# Mutating a helical minibinder against a nematode histone acetyltransferase

The binder covers a helical surface of a histone acetyltransferase from Rhabditida, where tyrosines and aliphatic side chains lie between acidic and basic patches. Every structure and every effect on binding described here is a computational prediction, not a measurement.

The target sequence, possibly a single domain of the enzyme: MTFDIVGSLPTPDPPALSKPWHQSVNKDLRNHIVGKIVKEIFPSIDSAAMQDQRIKDLILYARKVEKERFETASDKEEYYYLLAEHIYKIRKYLQEKKNRRLEQSQRSGDDPSLPSL

The starting binder, 70 residues long: SPALRAAGRRVFRILARKMLAIMLDDDPSNAEAKERFLPEALRLSRIYRRNGGRFTPRQLREAQDFLARN

Predicted complex (target, then binder):
């Protein structure tokens, strides 16, 4: 898993209304955060996946998430917090969904009517 | 107090920068440390934000103790 999606991302859109703290956050960091959001949802992304419309839509989603927080935060530290919170929520949602599927699989295999053991 | 507010701002800055650094870290050997740090750091940061950018004295002490451990 070594594909670097950040190199494939266009320059981030400027904010609708610039704030003084925006100057201290470079566009490479903004794109790195977008790339991390994408990787949290689709960790196995590669160069071939970049042509898939579903991946293009995921990138648009990730850009929207980042840009909204860049625009709404009052300072750089709040921006960091809001993004970390969102990325963590995505991670926990996907982890919980994965755990639920594993429990269903294990529960089926534990059916007392099956030859087990 | 201005001193309490300044101390709270310093603690929040550290929390926010550490949380983002941890979320951007791809090293799988750090996964356990991430899972220990992030929930409490997010909780403390949410309190700070909901308080309008400050901690009470008790919350500040709690956040400082957390950072000292982590």
């Amino acid at each position: 898993m070594t594909f670097d999606i950040v190199g494939s991302l266009p320059t981030p859109d400027p904010p609708a209304l610039s704030k003084p703290w925006h100057q201290s956050v470079n566009k490479d960091l903004r794109n790195h955060i977008v790339g991390k959001i994408v990787k949290e949802i689709f960790p196995s992304i590669d160069s071939a996946a970049m042509q898939d419309q579903r991946i293009k839509d995921l990138i648009l989603y990730a850009r929207k998430v980042e840009k909204e927080r860049f625009e709404t935060a009052s300072d750089k530290e709040e921006y960091y917090y809001l993004l970390a919170e969102h990325i963590y929520k995505i991670r926990k949602y996907l982890q919980e969904k994965k755990n639920r599927r594993l429990e269903q699989s294990q529960r089926s295999g534990d059916d007392p009517s099956l030859p087990s053991l | 107090s201005p001193a309490l507010r300044a101390a709270g701002r310093r603690v929040f800055r550290i929390l926010a920068r550490k949380m983002l650094a941890i979320m951007l870290d791809d090293d799988p050997s750090n996964a356990e440390a991430k899972e220990r740090f992030l929930p409490e750091a997010l909780r403390l940061s949410r309190i700070y934000r909901r308080n309008g950018g400050r901690f009470t004295p008790r919350q500040l002490r709690e956040a400082q103790d957390f950072l000292a451990r982590n």

Two binder helices and their connecting loop form the interface. Each mutant is built on and compared with the reference, the best design so far. Mutations are always in the binder, and the residues they contact are the target's.

## The acidic edge

R49→P replaces a helix 2 arginine that forms a salt bridge with the target's E78 and rests against Y81. The mutant is predicted to bind about as strongly as the starting design, which stays the reference. Proline keeps the Y81 contact without the bridge, suggesting that this charge pair adds little.

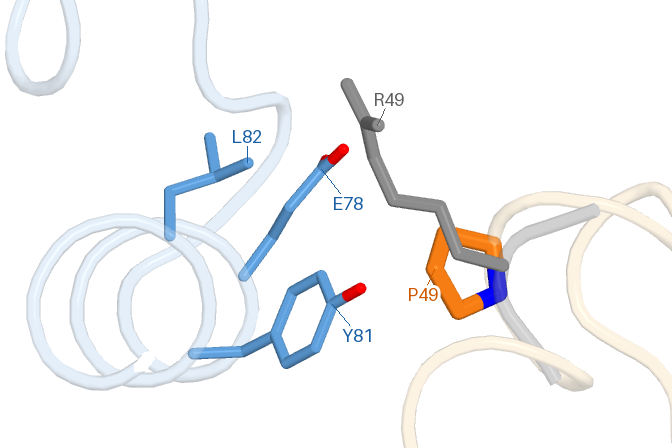
R49→P beside target E78, Y81 and L82, with the old side chain gray, the new one orange and target residues blue. In every panel, a dashed line is a polar contact in that particular model; the text follows the consensus of the predictions, so the two can differ.

F12→V and A16→R change helix 1, where F12 lies against the target's E77, E78 and Y81, and A16 touches E77. Computed binding is far weaker. V12 has no steady partner, while R16 reaches E77 and Y81 but forms no salt bridge. The lost ring, crowding at position 16, or both could be responsible.

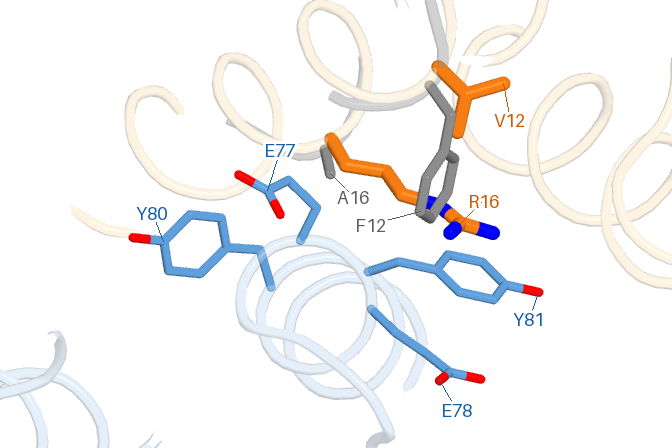
F12→V and A16→R with target E77, E78, Y80 and Y81.

R46→Y removes a salt bridge between helix 2 and the target's E85. The mutation seems not to matter for predicted binding. The tyrosine only grazes Y81, so the bridge appears dispensable even with little to replace it.

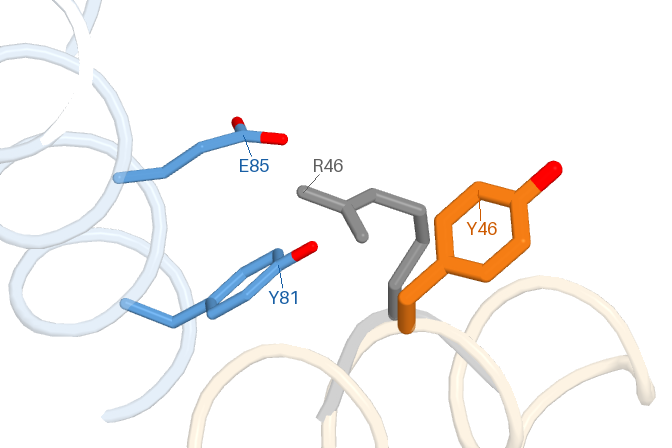
R46→Y with target Y81 and E85.

## The nonpolar middle

L20→A and L42→A shorten a leucine on each helix: L20 packs against the target's Y80, and L42 against Y81, E85 and Y88. This mutant is expected to bind far less strongly. A20 still touches Y80, but A42 scarcely reaches Y81 and loses its other partners. Less nonpolar surface is probably buried, though the two mutations cannot be weighed separately.

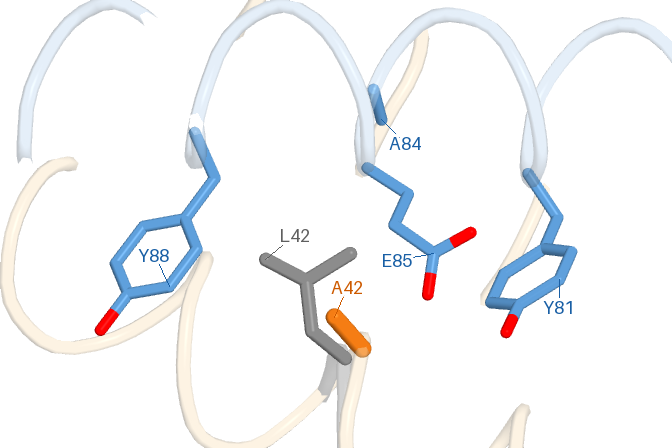
L42→A with target Y81, A84, E85 and Y88.

A16→L comes with M23→I. A16 touches the target's E77, while M23, late in helix 1, lies against A84, I87, Y88 and R91 and hydrogen-bonds to K36 through its backbone. The calculation gives weaker binding. I23 retains only A84 and I87. L16 adds Y81 as the binder's F12 loses it, hinting that a larger residue at 16 displaces its neighbour, although the branched isoleucine may also fit poorly.

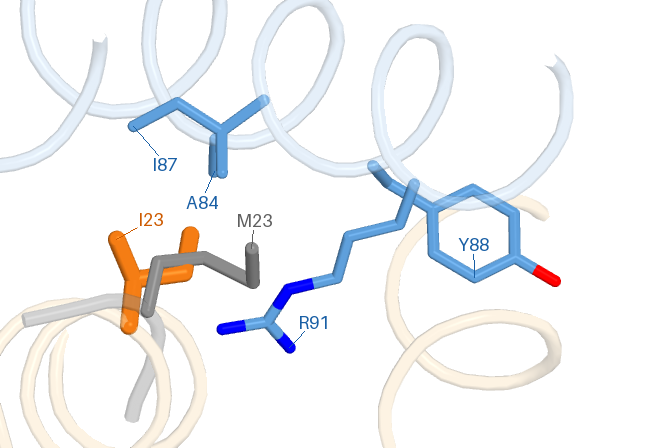
M23→I with target A84, I87, Y88 and R91.

R13→K and L42→I are both conservative. R13, on helix 1, forms a salt bridge with the target's E77, and L42 spans Y81, E85 and Y88. Together they seem to help predicted binding, and this mutant becomes the reference. K13 touches E77 without the bridge, I42 keeps E85 and Y88, and the binder's P39 now meets Y88. The helices may sit slightly better, but the contacts do not clearly explain the gain or assign it to either mutation.

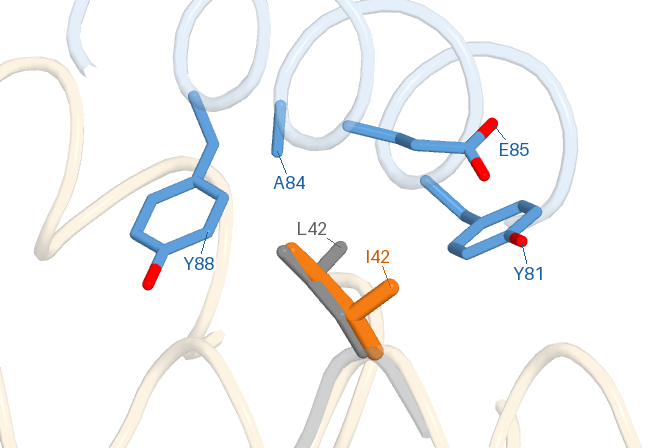
L42→I with target Y81, A84, E85 and Y88.

## Along the two helices

R17→Y and E35→M remove two charges. R17, on helix 1, pairs with the target's E77 and rests on Y80, close to the like-charged K76; E35, on helix 2, pairs with R91 and K92. The mutant is modelled to bind about as strongly as the reference. Y17 hydrogen-bonds to E77 and keeps Y80, while M35 lies against Y88 and R91. These contacts may compensate for the lost salt bridges.

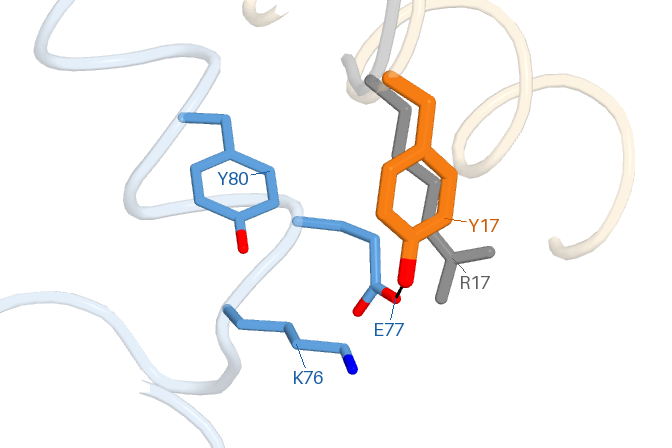
R17→Y with target K76, E77 and Y80.

F12→P and S45→D alter residues on opposite helices that both touch the target's Y81, with F12 also covering E77 and E78. Computed binding is weaker. P12 only brushes E77, D45 stays against Y81, and the binder's R17 loses E77 and Y80. Proline may distort helix 1, or aspartate may be unwelcome near an acidic patch.

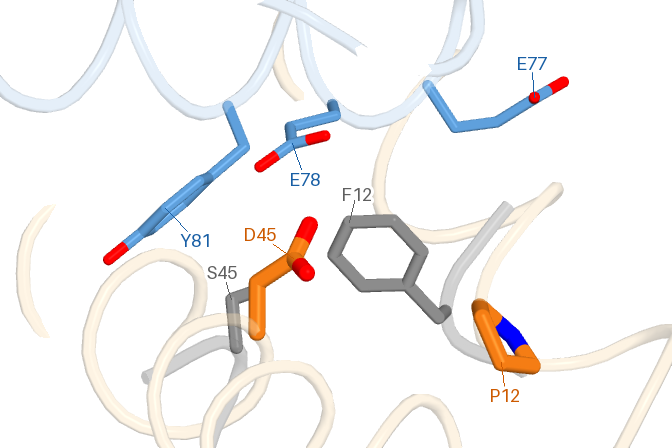
F12→P and S45→D with target E77, E78 and Y81.

K13→H and L20→F put rings on helix 1, where K13 touches the target's E77 and L20 now contacts both I33 and Y80. The pair seems to leave predicted binding unchanged. H13 adds a hydrogen bond to D75 and F20 adds L83, but the binder's L24 loses I33 and its F12 loses E77. Gains and losses may cancel.

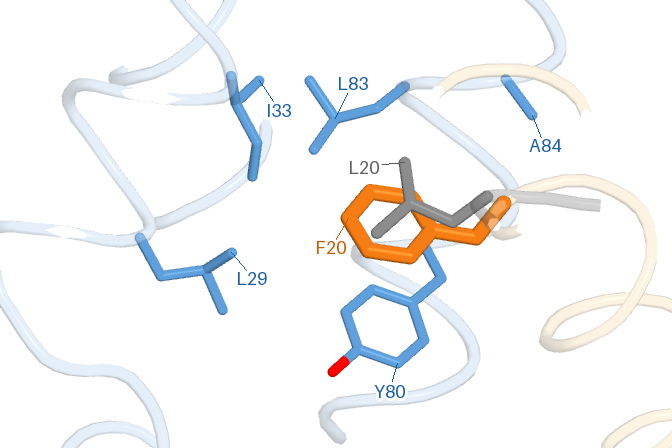
L20→F with target L29, I33, Y80, L83 and A84.

F12→N and R46→W replace the ring over the target's E77, E78 and Y81 and the arginine paired with E85, which also sits near the positive K89. The mutant is predicted to bind about as strongly. N12 hardly touches E77, while W46 settles against Y81. Either tryptophan makes up for the missing phenylalanine, or F12 matters less than its contacts suggest.

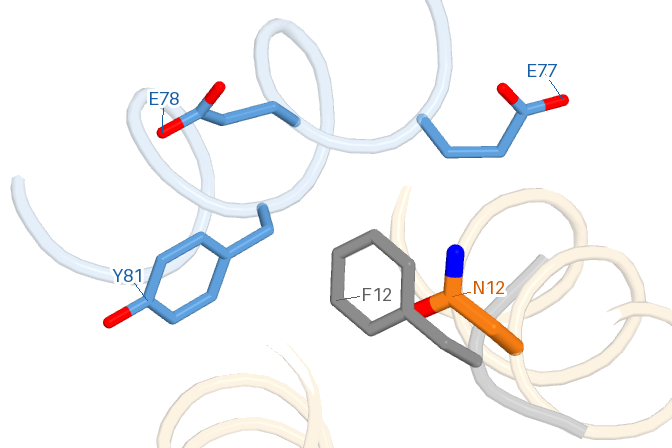
F12→N with target E77, E78 and Y81.

L38→W enlarges a helix 2 residue that touches the target's Y88. Computed binding is essentially unaltered. Tryptophan reaches A84, I87, Y88 and R91 and hydrogen-bonds to the A84 backbone, but the binder's M23 loses Y88 and K36. The ring may simply take over surface that was already covered.

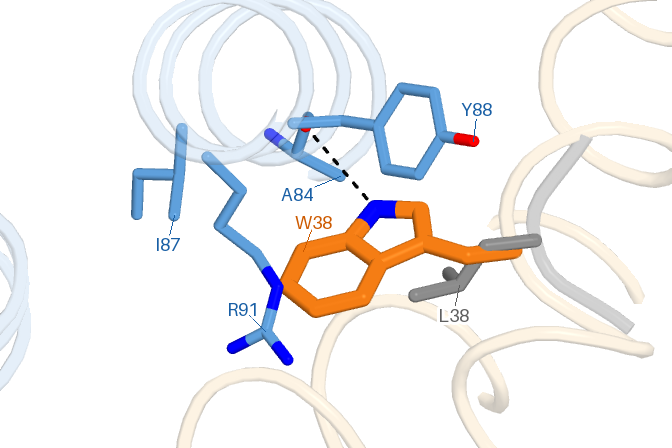
L38→W with target A84, I87, Y88 and R91.

R9→Y and A16→K both lie on helix 1, where R9 skims the target's D75 and A16 in this reference touches E77 and Y81. The pair seems to hurt predicted binding greatly. No reliable bound arrangement emerges, so the new contacts cannot be read. Still, arginine, leucine and lysine at 16 have each appeared in a poorer mutant, which suggests limited room, though none is tested alone.

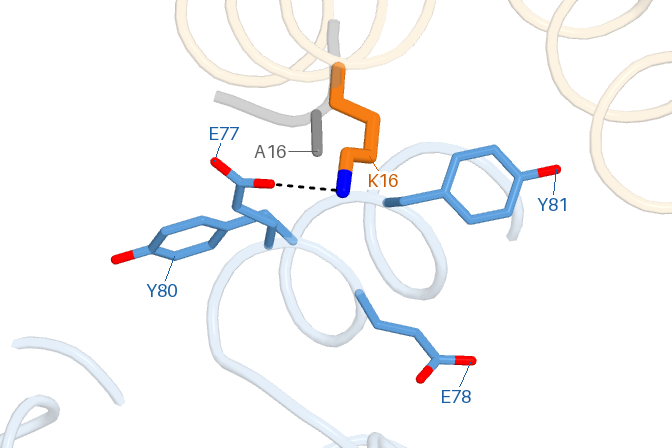
A16→K with target E77, E78, Y80 and Y81.

L20→M and R46→G change the leucine against the target's I33 and Y80 and the arginine bridging to E85. The mutant is expected to bind as strongly as the reference. Methionine keeps both of leucine's partners, and glycine makes almost no contact. Position 20 apparently accepts several sizeable nonpolar residues, and the E85 bridge again looks optional.

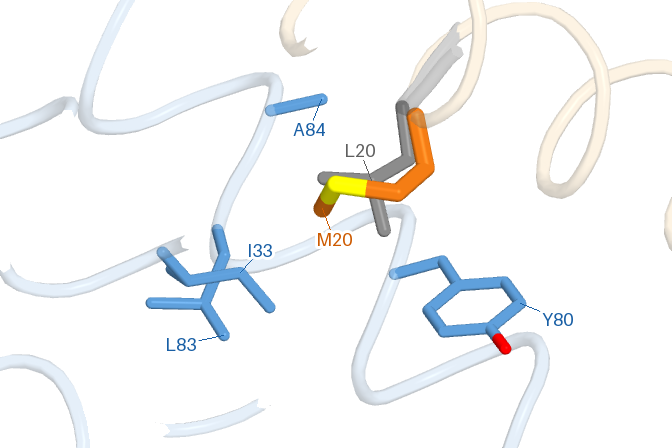
L20→M with target I33, Y80, L83 and A84.

## The end of helix 1 and its surroundings

M23→A trims the methionine that contacts the target's A84, I87 and Y88 and bonds through its backbone to K36. Computed binding is tighter, and this mutant becomes the reference, retaining K13 and I42. Alanine still touches A84 and I87. In the binder's loop, D25 gains a backbone hydrogen bond to K36 and D26 a salt bridge with K39, while its E35 gains a hydrogen bond to Y88. Removing methionine may let the surrounding residues settle into these polar contacts.

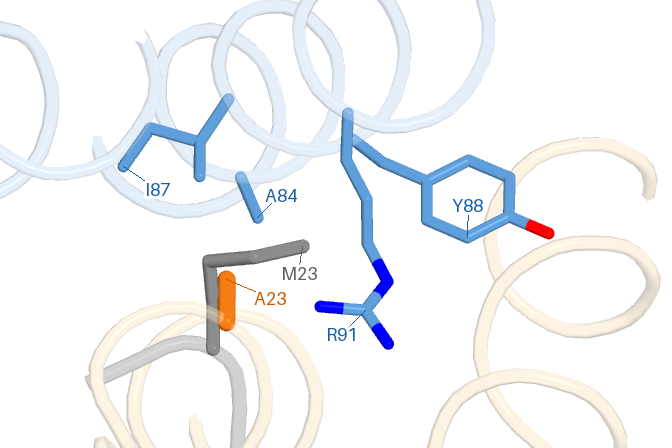
M23→A with target A84, I87, Y88 and R91.

L24→Q changes the last contact on helix 1, a leucine nestled against the target's H32, I33 and K36. The mutation seems to hurt predicted binding severely. Glutamine hydrogen-bonds to H32 and still touches K36, but neither it nor the binder's L20 reaches I33, and the loop loses its newly gained contacts. A hydrogen bond appears a poor substitute for nonpolar packing here.

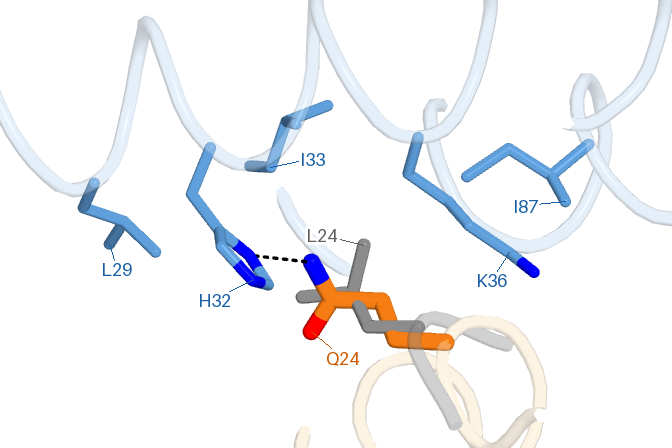
L24→Q with target L29, H32, I33, K36 and I87.

R17→N and A23→E replace the arginine that meets the target's E77 and Y80 and the alanine against A84 and I87. The mutant is predicted to bind about as strongly. N17 keeps only Y80. E23 retains alanine's partners and adds a salt bridge with R91 and hydrogen bonds to K36 and Y88, but approaches the target's negative E40, and the binder's E35 loses Y88. A longer side chain at 23 thus seems acceptable when it finds polar partners.

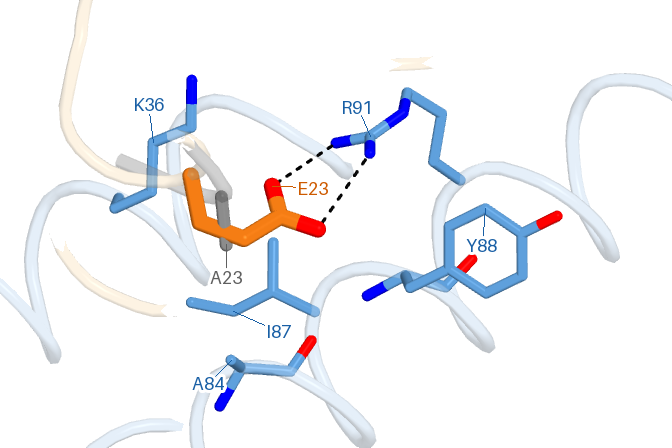
A23→E with target K36, A84, I87, Y88 and R91.

L24→H puts a polar ring in place of the leucine against the target's H32, I33 and K36. The calculation gives far weaker binding. Histidine contacts L29 and H32 instead, leaving I33 and K36, and the binder's D26 loses K39. As with glutamine, the likely cost is the loss of an aliphatic side chain fitted against I33.

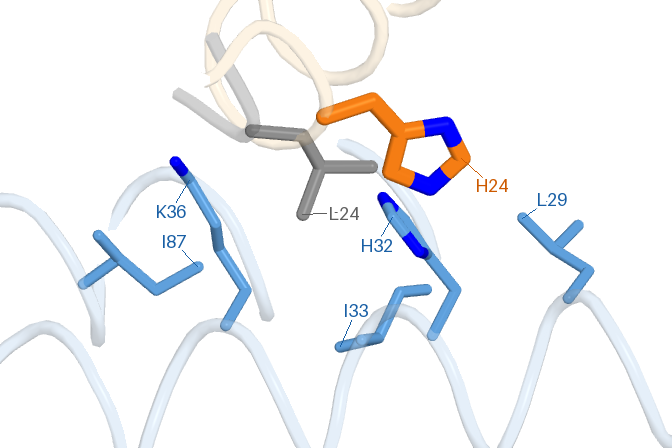
L24→H with target L29, H32, I33, K36 and I87.

M19→A shortens a helix 1 residue touching the target's Y81, and I42→L restores leucine where isoleucine contacts E85 and Y88. The pair seems not to matter for predicted binding. A19 only grazes A84, while L42 spreads across Y81, A84, E85 and Y88, perhaps covering for the missing methionine. The reference stays as it is.

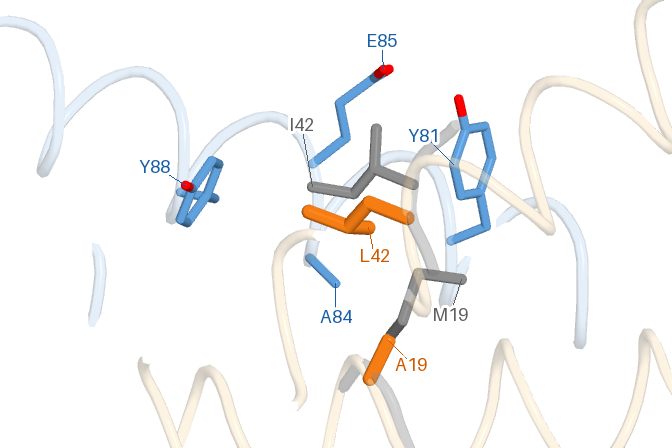
M19→A and I42→L with target Y81, A84, E85 and Y88.

## What this surface asks of a binder

The best design carries R13→K, M23→A and L42→I. It is predicted to bind more strongly than the start, with a confidently modelled interface.

Its sequence: SPALRAAGRRVFKILARKMLAIALDDDPSNAEAKERFLPEAIRLSRIYRRNGGRFTPRQLREAQDFLARN

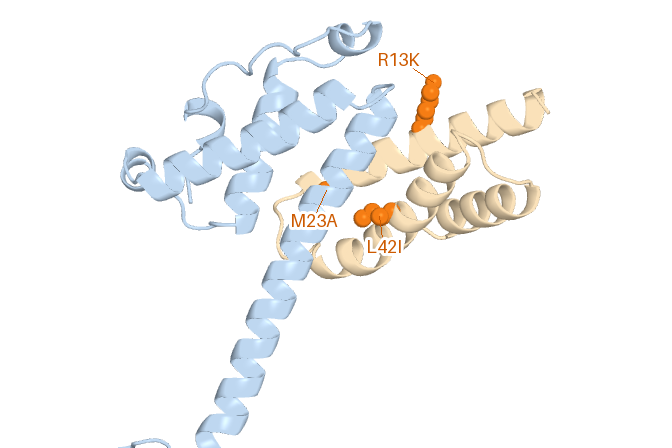
The whole final complex, with the target pale blue, the binder pale orange and side chains that differ from the start as orange spheres.

The predictions most clearly favor leucine at binder position 24, against the target's H32, I33 and K36; polar glutamine and histidine are each very costly there. They also favor alanine over methionine at 23, facing A84 and I87, with the neighbouring acidic loop meeting K36 and K39.

Paired mutations give less certain support for a sizeable nonpolar residue at binder position 20, against the target's I33 and Y80, for isoleucine or leucine at 42, against E85 and Y88, and for a small residue at 16. Phenylalanine at 12 is a sensible way to cover Y81, though not indispensable.

The salt bridges from binder positions 13, 17, 35, 46 and 49 appear replaceable, and extra contacts from a bulkier residue at 38 bring no predicted gain. The changes to avoid are making 24 polar, enlarging 16, shrinking 20 and 42 together, and combining proline at 12 with aspartate at 45.